The site on this target, a DUF7674 domain-containing protein from Actinomycetes, poses a problem of mixed chemistry. Aromatic and aliphatic side chains that favor burial lie among glutamates, polar groups and loop backbone, which need new partners when water is displaced.

Target sequence: MAGHLADRLAAGDASEFDAAFDFIEHLIVHGDPYVSQLGVIGHLEGMQMHTVTSRGVDPEAFRPWLRPLSAKYWEAISRFWELGTPIPHIQPG

Starting minibinder, 89 residues: MSIEEFVKLIIKQLKKDGVEFDEKEIEEELKKLFRQRAASLGQDKNELPPGYFPGVNPNSSPEELDETIKDVAERAKPVAKRLKKRRAQ

Modelled complex:
């Protein structure tokens, strides 16, 4: 997913982004604890990594599209790697 | 894959990348971080949860694993910096 979205962003095509970020948010809200953590961290963390930057895309370009819980997890992932702060369980709602 | 094996692969990649670190110190820190993630998912604390990273699953090719190791090693560089700064104090 991260590589595909980076390719679309580089081409100036964000037509799939609403559906993609709604899907990520849906995993957080409706997934069981394993699926929600895996979906959130796997997808959001992947958007911060070499897969995206190797395509010449700044991961910050995704930030305006983050839904509310996704945005909180995005920040938590950054703090985990920068500071060693554990990624918290963030409750929906 | 065990967290110990995964961490050893990450450290090997960090060495290839020329990152300066105390190998024992960073190994223990990375194990601690990944064990916390496994425990939070209710998984065996010694195993990397299946599908947690895209290249670490039964269907991944060796190339996909290698790409994942490079990605995670790059993301882990702040850990090495933090530990190095702590040691210098």
């Amino acid at each position: 997913m991260a590589g595909h979205l980076a390719d679309r962003l580089a081409a100036g095509d964000a037509s799939e982004f609403d559906a993609a970020f709604d899907f990520i948010e849906h995993l957080i809200v409706h997934g069981d604890p394993y699926v929600s953590q895996l979906g959130v961290i796997g997808h959001l963390e992947g958007m911060q990594m070499h897969t995206v930057t190797s395509r010449g895309v700044d991961p910050e370009a995704f930030r305006p599209w983050l839904r509310p819980l996704s945005a909180k997890y995005w920040e938590a992932i950054s703090r985990f790697w920068e500071l060693g702060t554990p990624i918290p369980h963030i409750q929906p709602g | 894959m065990s967290i110990e094996e995964f961490v050893k692969l990450i450290i090997k990649q960090l060495k290839k990348d020329g990152v300066e670190f105390d190998e024992k110190e960073i190994e223990e820190e990375l194990k601690k971080l990944f064990r916390q993630r496994a425990a939070s998912l209710g998984q065996d604390k010694n195993e990397l949860p299946p599908g947690y990273f895209p290249g670490v699953n039964p269907n991944s090719s060796p190339e996909e694993l290698d790409e994942t190791i490079k990605d995670v090693a790059e993301r882990a560089k702040p850990v090495a910096k933090r530990l190095k700064k702590r040691r210098a104090q």

Initially, binder helix 2 meets target Tyr34, Glu45, Phe80 and Trp81, while helix 3 covers target Gln48, Met49 and Trp81 through Leu83. All structures and outcomes here are computational predictions, untested by experiment. Each trial makes substitutions in the best binder so far, called the template.

## Trial 1: positions 43 and 78

Glutamine 43 to valine in helix 2 accompanies proline 78 to lysine in helix 3. The original residues touch target Tyr34 and Glu82, respectively. Under these substitutions, predicted affinity is essentially unmoved, and the template stays. Val43 still meets target Tyr34, while Lys78 reaches target Trp81 and forms a salt bridge with Glu82. Binder Ala76 loses its Trp81 contact, possibly offsetting any gain.

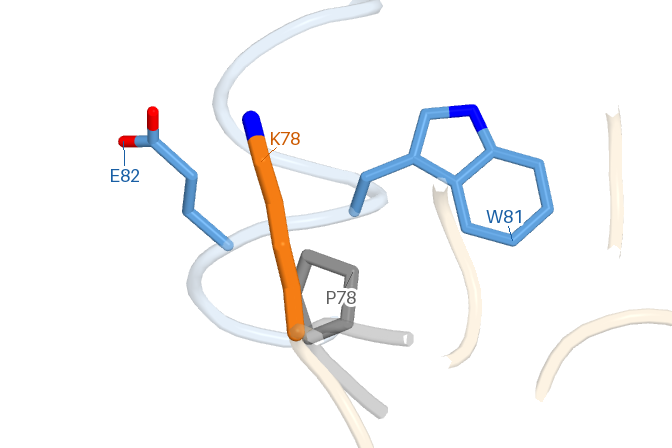
Proline 78 to lysine beside target Trp81 and Glu82, with the old side chain gray, the new one orange and target residues blue. Only one of the repeated predictions is pictured each time, with dashes for its possible hydrogen bonds; the description keeps to bonds found in a majority of the models.

## Trial 2: positions 37, 43 and 53

The substitutions are arginine 37 to tyrosine, glutamine 43 to glutamate and phenylalanine 53 to histidine. In helix 2, Arg37 pairs with target Glu45 and rests on Phe80, while Gln43 touches target Tyr34; the binder's loop residue Phe53 grazes Glu45. Versus the template, the variant is predicted to bind worse and is dropped. No reliable pose emerges. Losing the salt bridge is a plausible but unisolated cause.

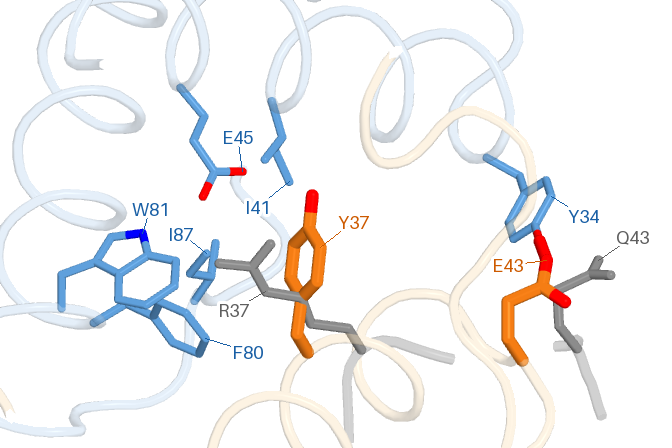
Arginine 37 to tyrosine and glutamine 43 to glutamate, with target Tyr34, Glu45 and Phe80.

## Trial 3: position 74

Glutamate 74 to tyrosine alters a helix 3 residue with no persistent target contact. The substitution is predicted to benefit binding and enters the template. Tyr74 lies against target Met49, His50 and Thr53, where its ring probably buries surface that glutamate leaves exposed. Binder Asp71 also gains hydrogen bonds to the backbone of target His50 and Thr51, and binder Val72 meets target Trp81.

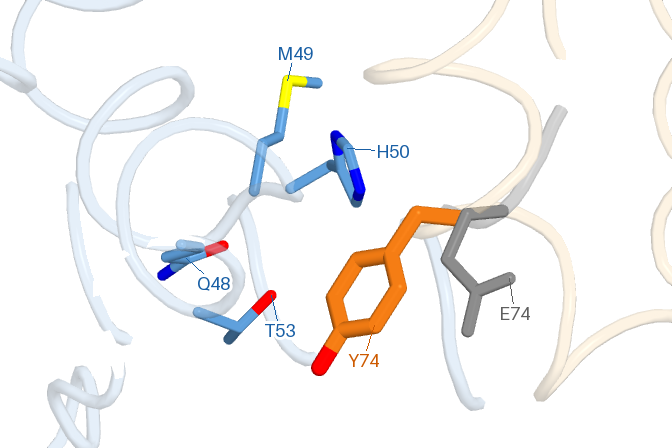
Glutamate 74 to tyrosine, with target Gln48, Met49, His50 and Thr53.

## Trial 4: position 44

Aspartate 44 to leucine replaces a helix 2 residue that does not steadily engage the target. The modelled complex appears about as stable as the template's, so the template stands. Leu44 also finds no lasting partner, which probably explains the result, although binder Leu41 gains contact with target Gln37, and binder Tyr52 with target Ile41.

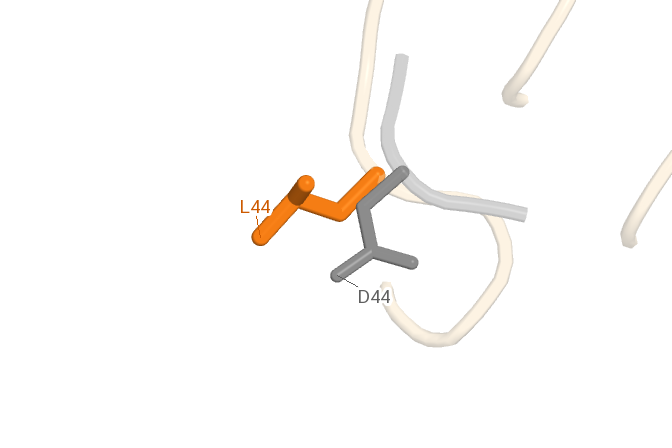
Aspartate 44 to leucine, with no target residue close enough to draw.

## Trial 5: positions 34, 36 and 70

Phenylalanine 34 to leucine and glutamine 36 to tryptophan in helix 2 join lysine 70 to threonine in helix 3. Phe34 rests on target Trp81, Gln36 skims target Gly84 and Pro86, and Lys70 grazes target His50. Predicted affinity holds roughly level, and none is kept. Trp36 covers the target loop from Gly84 to Pro86 and Thr70 meets His50, but Leu34 loses Trp81. Gains and losses may cancel.

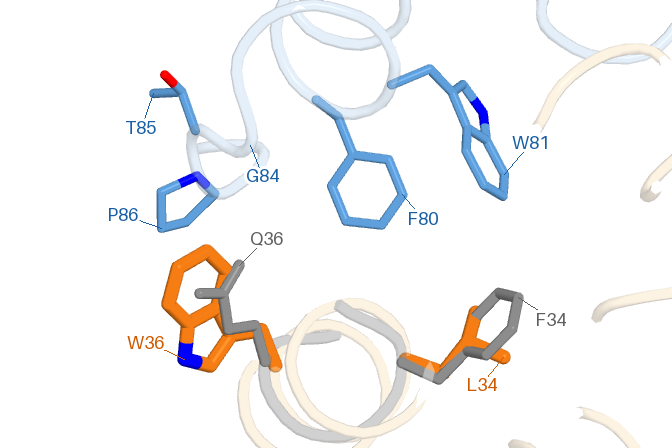
Glutamine 36 to tryptophan and phenylalanine 34 to leucine, with target Trp81, Gly84, Thr85 and Pro86.

## Trial 6: position 75

Arginine 75 to threonine changes a helix 3 residue that hydrogen bonds to target Gln48 and lies along Gln48, Met49 and Trp81. The variant is expected to bind worse than the template and is discarded. Its placement on the target is uncertain. Threonine is probably too short to reproduce arginine's combination of extended packing and a polar tip.

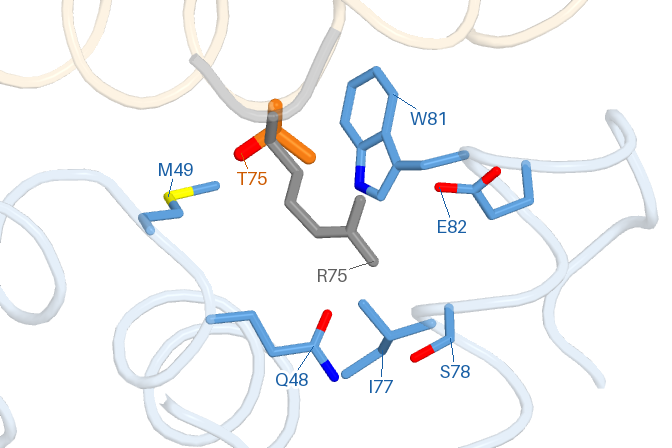
Arginine 75 to threonine, with target Gln48, Met49, Trp81 and Glu82.

## Trial 7: positions 32 and 78

Lysine 32 to arginine is paired with proline 78 to alanine. Lys32, in helix 2, has no regular partner, while Pro78 touches target Glu82. The pair is predicted to be neutral for binding and is not retained. Arg32 only brushes target Gly84, and Ala78 keeps the Glu82 contact. Binder Arg82 gains a hydrogen bond to the target Trp81 backbone, perhaps balanced by packing lost at binder Leu41 and Ala76.

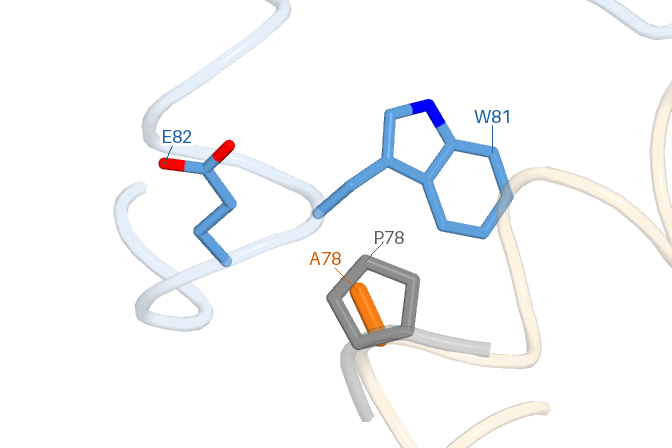
Proline 78 to alanine, with target Trp81 and Glu82.

## Trial 8: positions 12 and 67

Lysine 12 to glutamate in helix 1 accompanies glutamate 67 to glutamine in helix 3. Neither original residue consistently touches the target. The computed complex appears about as stable as before, leaving the template unchanged. Glu12 remains unengaged, while Gln67 hydrogen bonds to target Thr51. Such a bond may do little more than replace one with water.

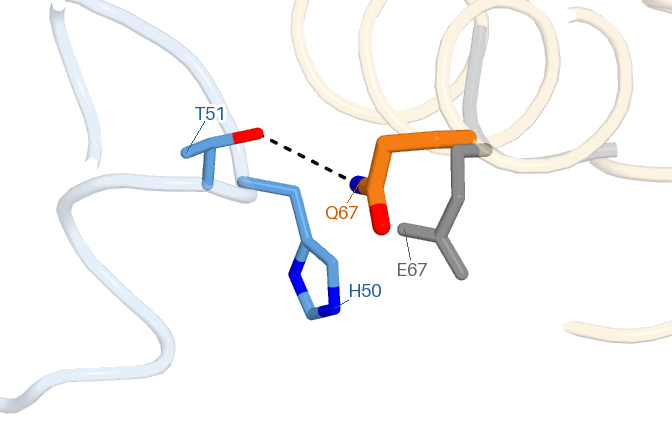
Glutamate 67 to glutamine, with target His50 and Thr51.

## Trial 9: positions 33 and 71

Leucine 33 to tryptophan is combined with aspartate 71 to isoleucine. Leu33, in helix 2, sits against target Phe80 and Gly84. Asp71, in helix 3, touches target Met49 and hydrogen bonds to the His50 and Thr51 backbone and the Thr51 side chain. Predicted affinity falls sharply, and both are rejected. The binder cannot be placed reliably. Isoleucine's side chain cannot accept hydrogen bonds and tryptophan may crowd its site, so either could be responsible.

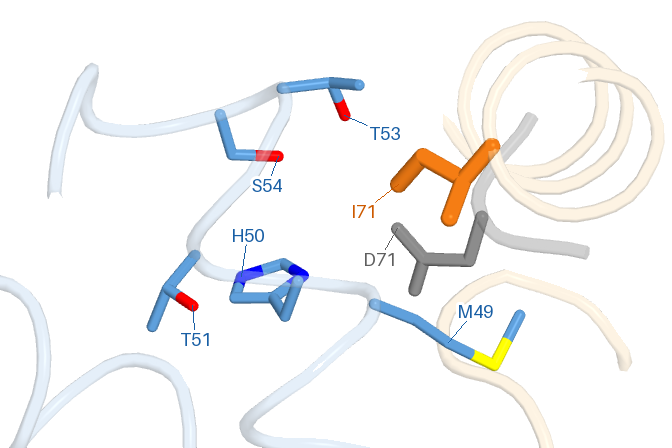
Aspartate 71 to isoleucine, with target Met49, His50 and Thr51.

## Trial 10: positions 48, 67 and 78

Leucine 48 to proline, in a binder loop, joins glutamate 67 to glutamine and proline 78 to alanine. Of the old residues, only Pro78 has a steady partner, target Glu82. The variant is predicted to bind better than the template and replaces it. Gln67 hydrogen bonds to target His50 and Thr51, Ala78 meets target Trp81 and Glu82, and the binder Leu41 backbone bonds to target Gln37. Pro48 stays off the interface but might stiffen its loop. The other substitutions each appeared in a neutral trial, and the gain cannot be assigned to any one of the three.

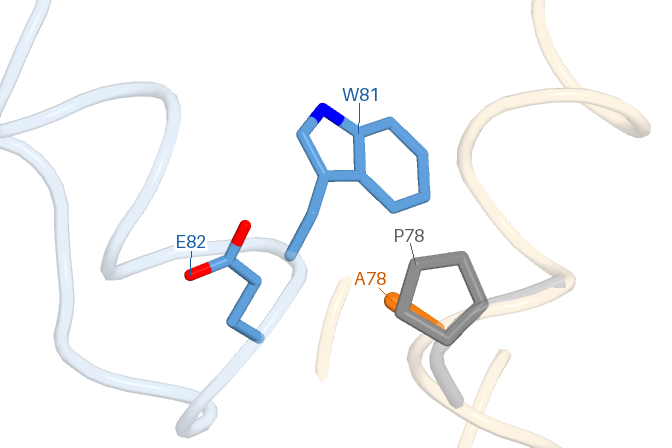
Proline 78 to alanine, with target Trp81 and Glu82.

## Trial 11: positions 32 and 40

Helix 2 receives lysine 32 to arginine and serine 40 to glutamine. Lys32 lacks a stable contact, whereas Ser40 hydrogen bonds to the backbone of target Ile87. The pair is predicted to favor binding and is carried forward. Gln40 keeps that bond, Arg32 grazes target Gly84, and binder Leu41 loses its bond to target Gln37. These contacts do not explain the improvement.

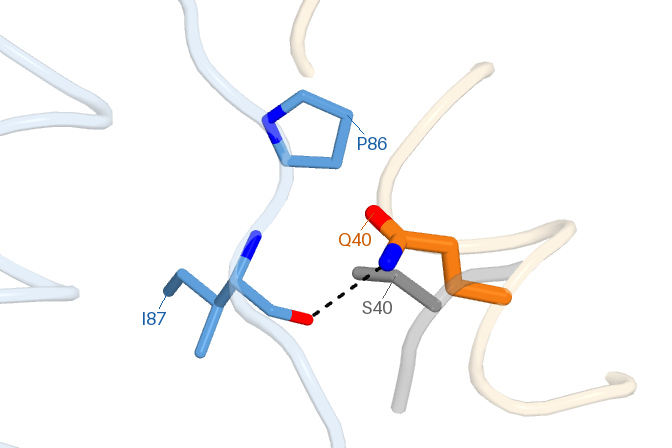
Serine 40 to glutamine, with target Pro86 and Ile87.

## Trial 12: position 11

Isoleucine 11 to valine shortens a helix 1 residue outside the interface. Carrying it, the modelled complex appears about equally stable, and the template is retained. Val11 likewise makes no lasting target contact, consistent with a conservative change away from the site.

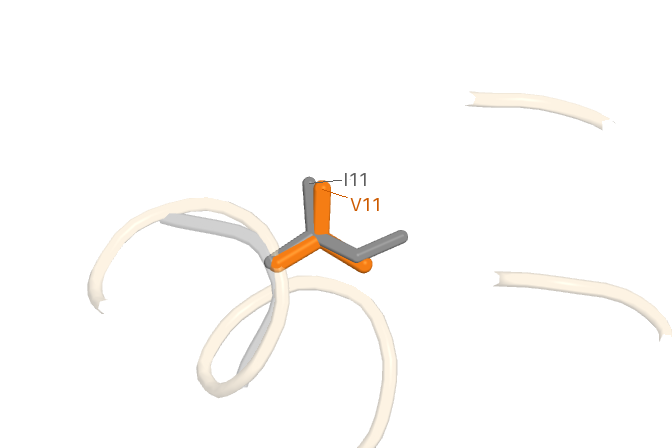
Isoleucine 11 to valine, with no target residue close enough to draw.

## Trial 13: position 44

Aspartate 44 to leucine recurs in the current template, where Asp44 still lacks a steady partner. Predicted affinity rises, and the substitution is adopted. Leu44 now lies against target Tyr34 and Gln37, and binder Lys45 also reaches Tyr34, although binder Tyr52 leaves target Ile41. The substitutions adopted since trial 4 may position helix 2 so that leucine can bury part of the tyrosine ring.

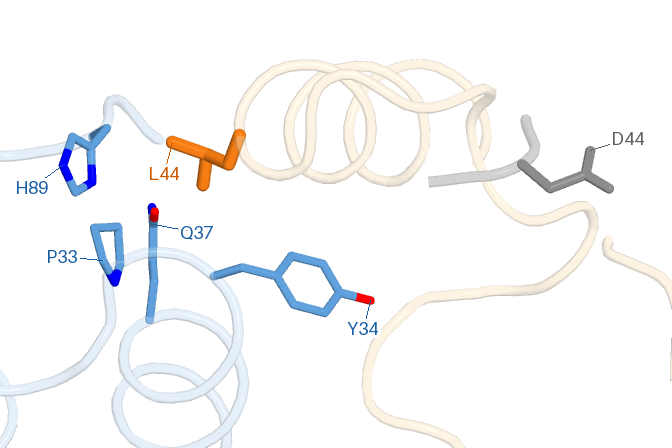
Aspartate 44 to leucine, with the old binder laid onto the new pose beside target Pro33, Tyr34 and Gln37.

## Trial 14: positions 54, 55 and 71

The substitutions are proline 54 to valine, glycine 55 to valine and aspartate 71 to valine. Loop residues Pro54 and Gly55 skim target Leu38, while Asp71 touches target Met49 and hydrogen bonds to His50 and Thr51. Versus the template, the variant is predicted to bind far worse and is dropped. Neither loop valine engages the target, and Val71 keeps only Met49. Binder Gln67, Lys70 and Tyr74 also lose contacts, though Tyr74 gains target Val52. As in trial 9, loss of the aspartate's hydrogen bonds is a plausible cause, but loop strain could contribute.

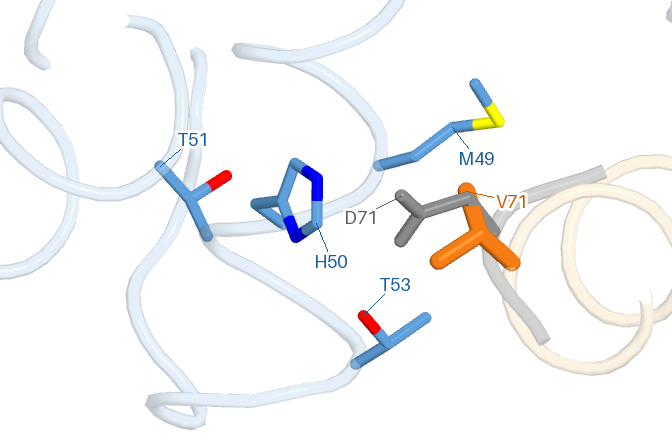
Aspartate 71 to valine, with target Met49, His50, Thr51 and Thr53.

## Trial 15: positions 33, 37 and 75

Leucine 33 to threonine, arginine 37 to phenylalanine and arginine 75 to tyrosine are made together. Leu33 and Arg37 both touch target Phe80, and Arg37 pairs with target Glu45. Arg75 engages target Gln48, Met49 and Trp81 and pairs with Glu82. The set is predicted to be strongly detrimental to binding and is discarded. No dependable pose results. Aromatic rings cannot replace the salt bridges, which may account for part of the loss.

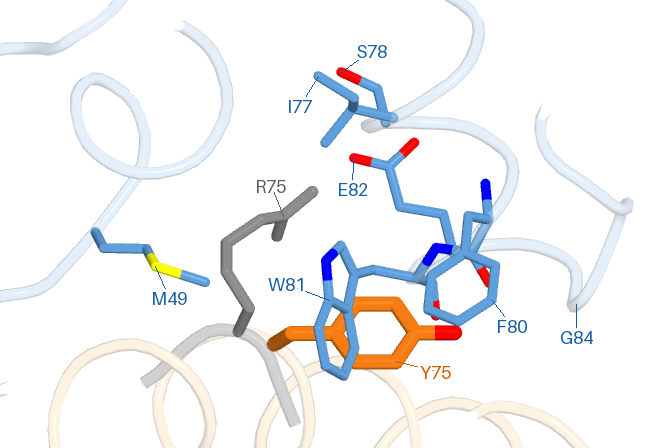
Arginine 75 to tyrosine, with the variant laid onto the earlier design's pose beside target Met49, Trp81 and Glu82.

## Trial 16: position 78

Alanine 78 to leucine enlarges a helix 3 residue touching target Trp81 and Glu82. The computed complex appears much less stable than the template's, and alanine stays. Leu78 keeps Trp81 but loses Glu82. Binder Arg82 loses its bond to the Trp81 backbone, and binder Leu44 and Lys45 leave target Tyr34. Because lysine is tolerated in trial 1, albeit in another background, size alone seems an insufficient reason; leucine's branched, nonpolar shape may shift the binder.

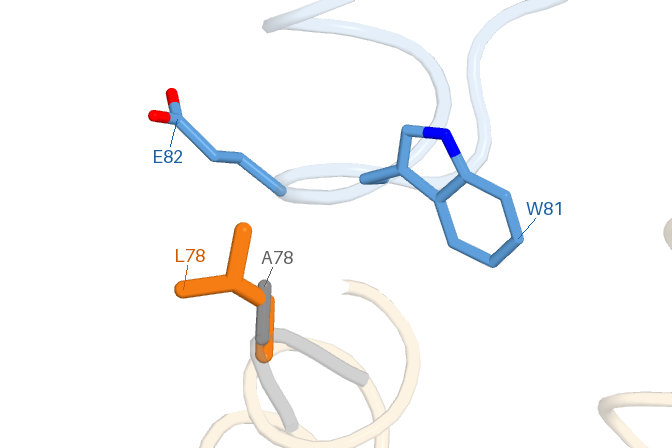
Alanine 78 to leucine, with target Trp81 and Glu82.

## What the target favors

The best design comes from trial 13 and is predicted to bind far better than the start. It carries the new residues Arg32, Gln40, Leu44, Pro48, Gln67, Tyr74 and Ala78, and its interface is modelled with confidence.

Final sequence: MSIEEFVKLIIKQLKKDGVEFDEKEIEEELKRLFRQRAAQLGQLKNEPPPGYFPGVNPNSSPEELDQTIKDVAYRAKAVAKRLKKRRAQ

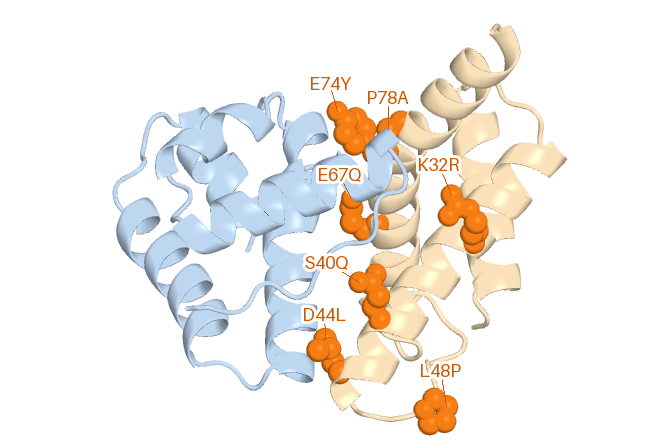
The final complex, with the target pale blue, the binder pale orange and side chains that differ from the start as orange spheres.

On binder helix 3, the predictions favor an aromatic residue at 74 against target Met49, His50 and Thr53, a hydrogen bond acceptor at 71 facing the target His50 and Thr51 backbone, and arginine at 75 spanning target Gln48, Trp81 and Glu82. Alanine suits position 78, joining binder Phe34, Val72 and Val79 around target Trp81.

On helix 2, they favor leucine at 33 on target Phe80, arginine at 37 opposite target Glu45, a polar side chain at 40 for the target Ile87 backbone and, where the pose permits, leucine at 44 on target Tyr34.

Single substitutions support the preferences at 44, 74, 75 and 78; the others rest on contacts and combined changes. The predictions argue against leucine at 78, threonine at 75, and combinations that remove the interfacial arginines or make position 71 nonpolar.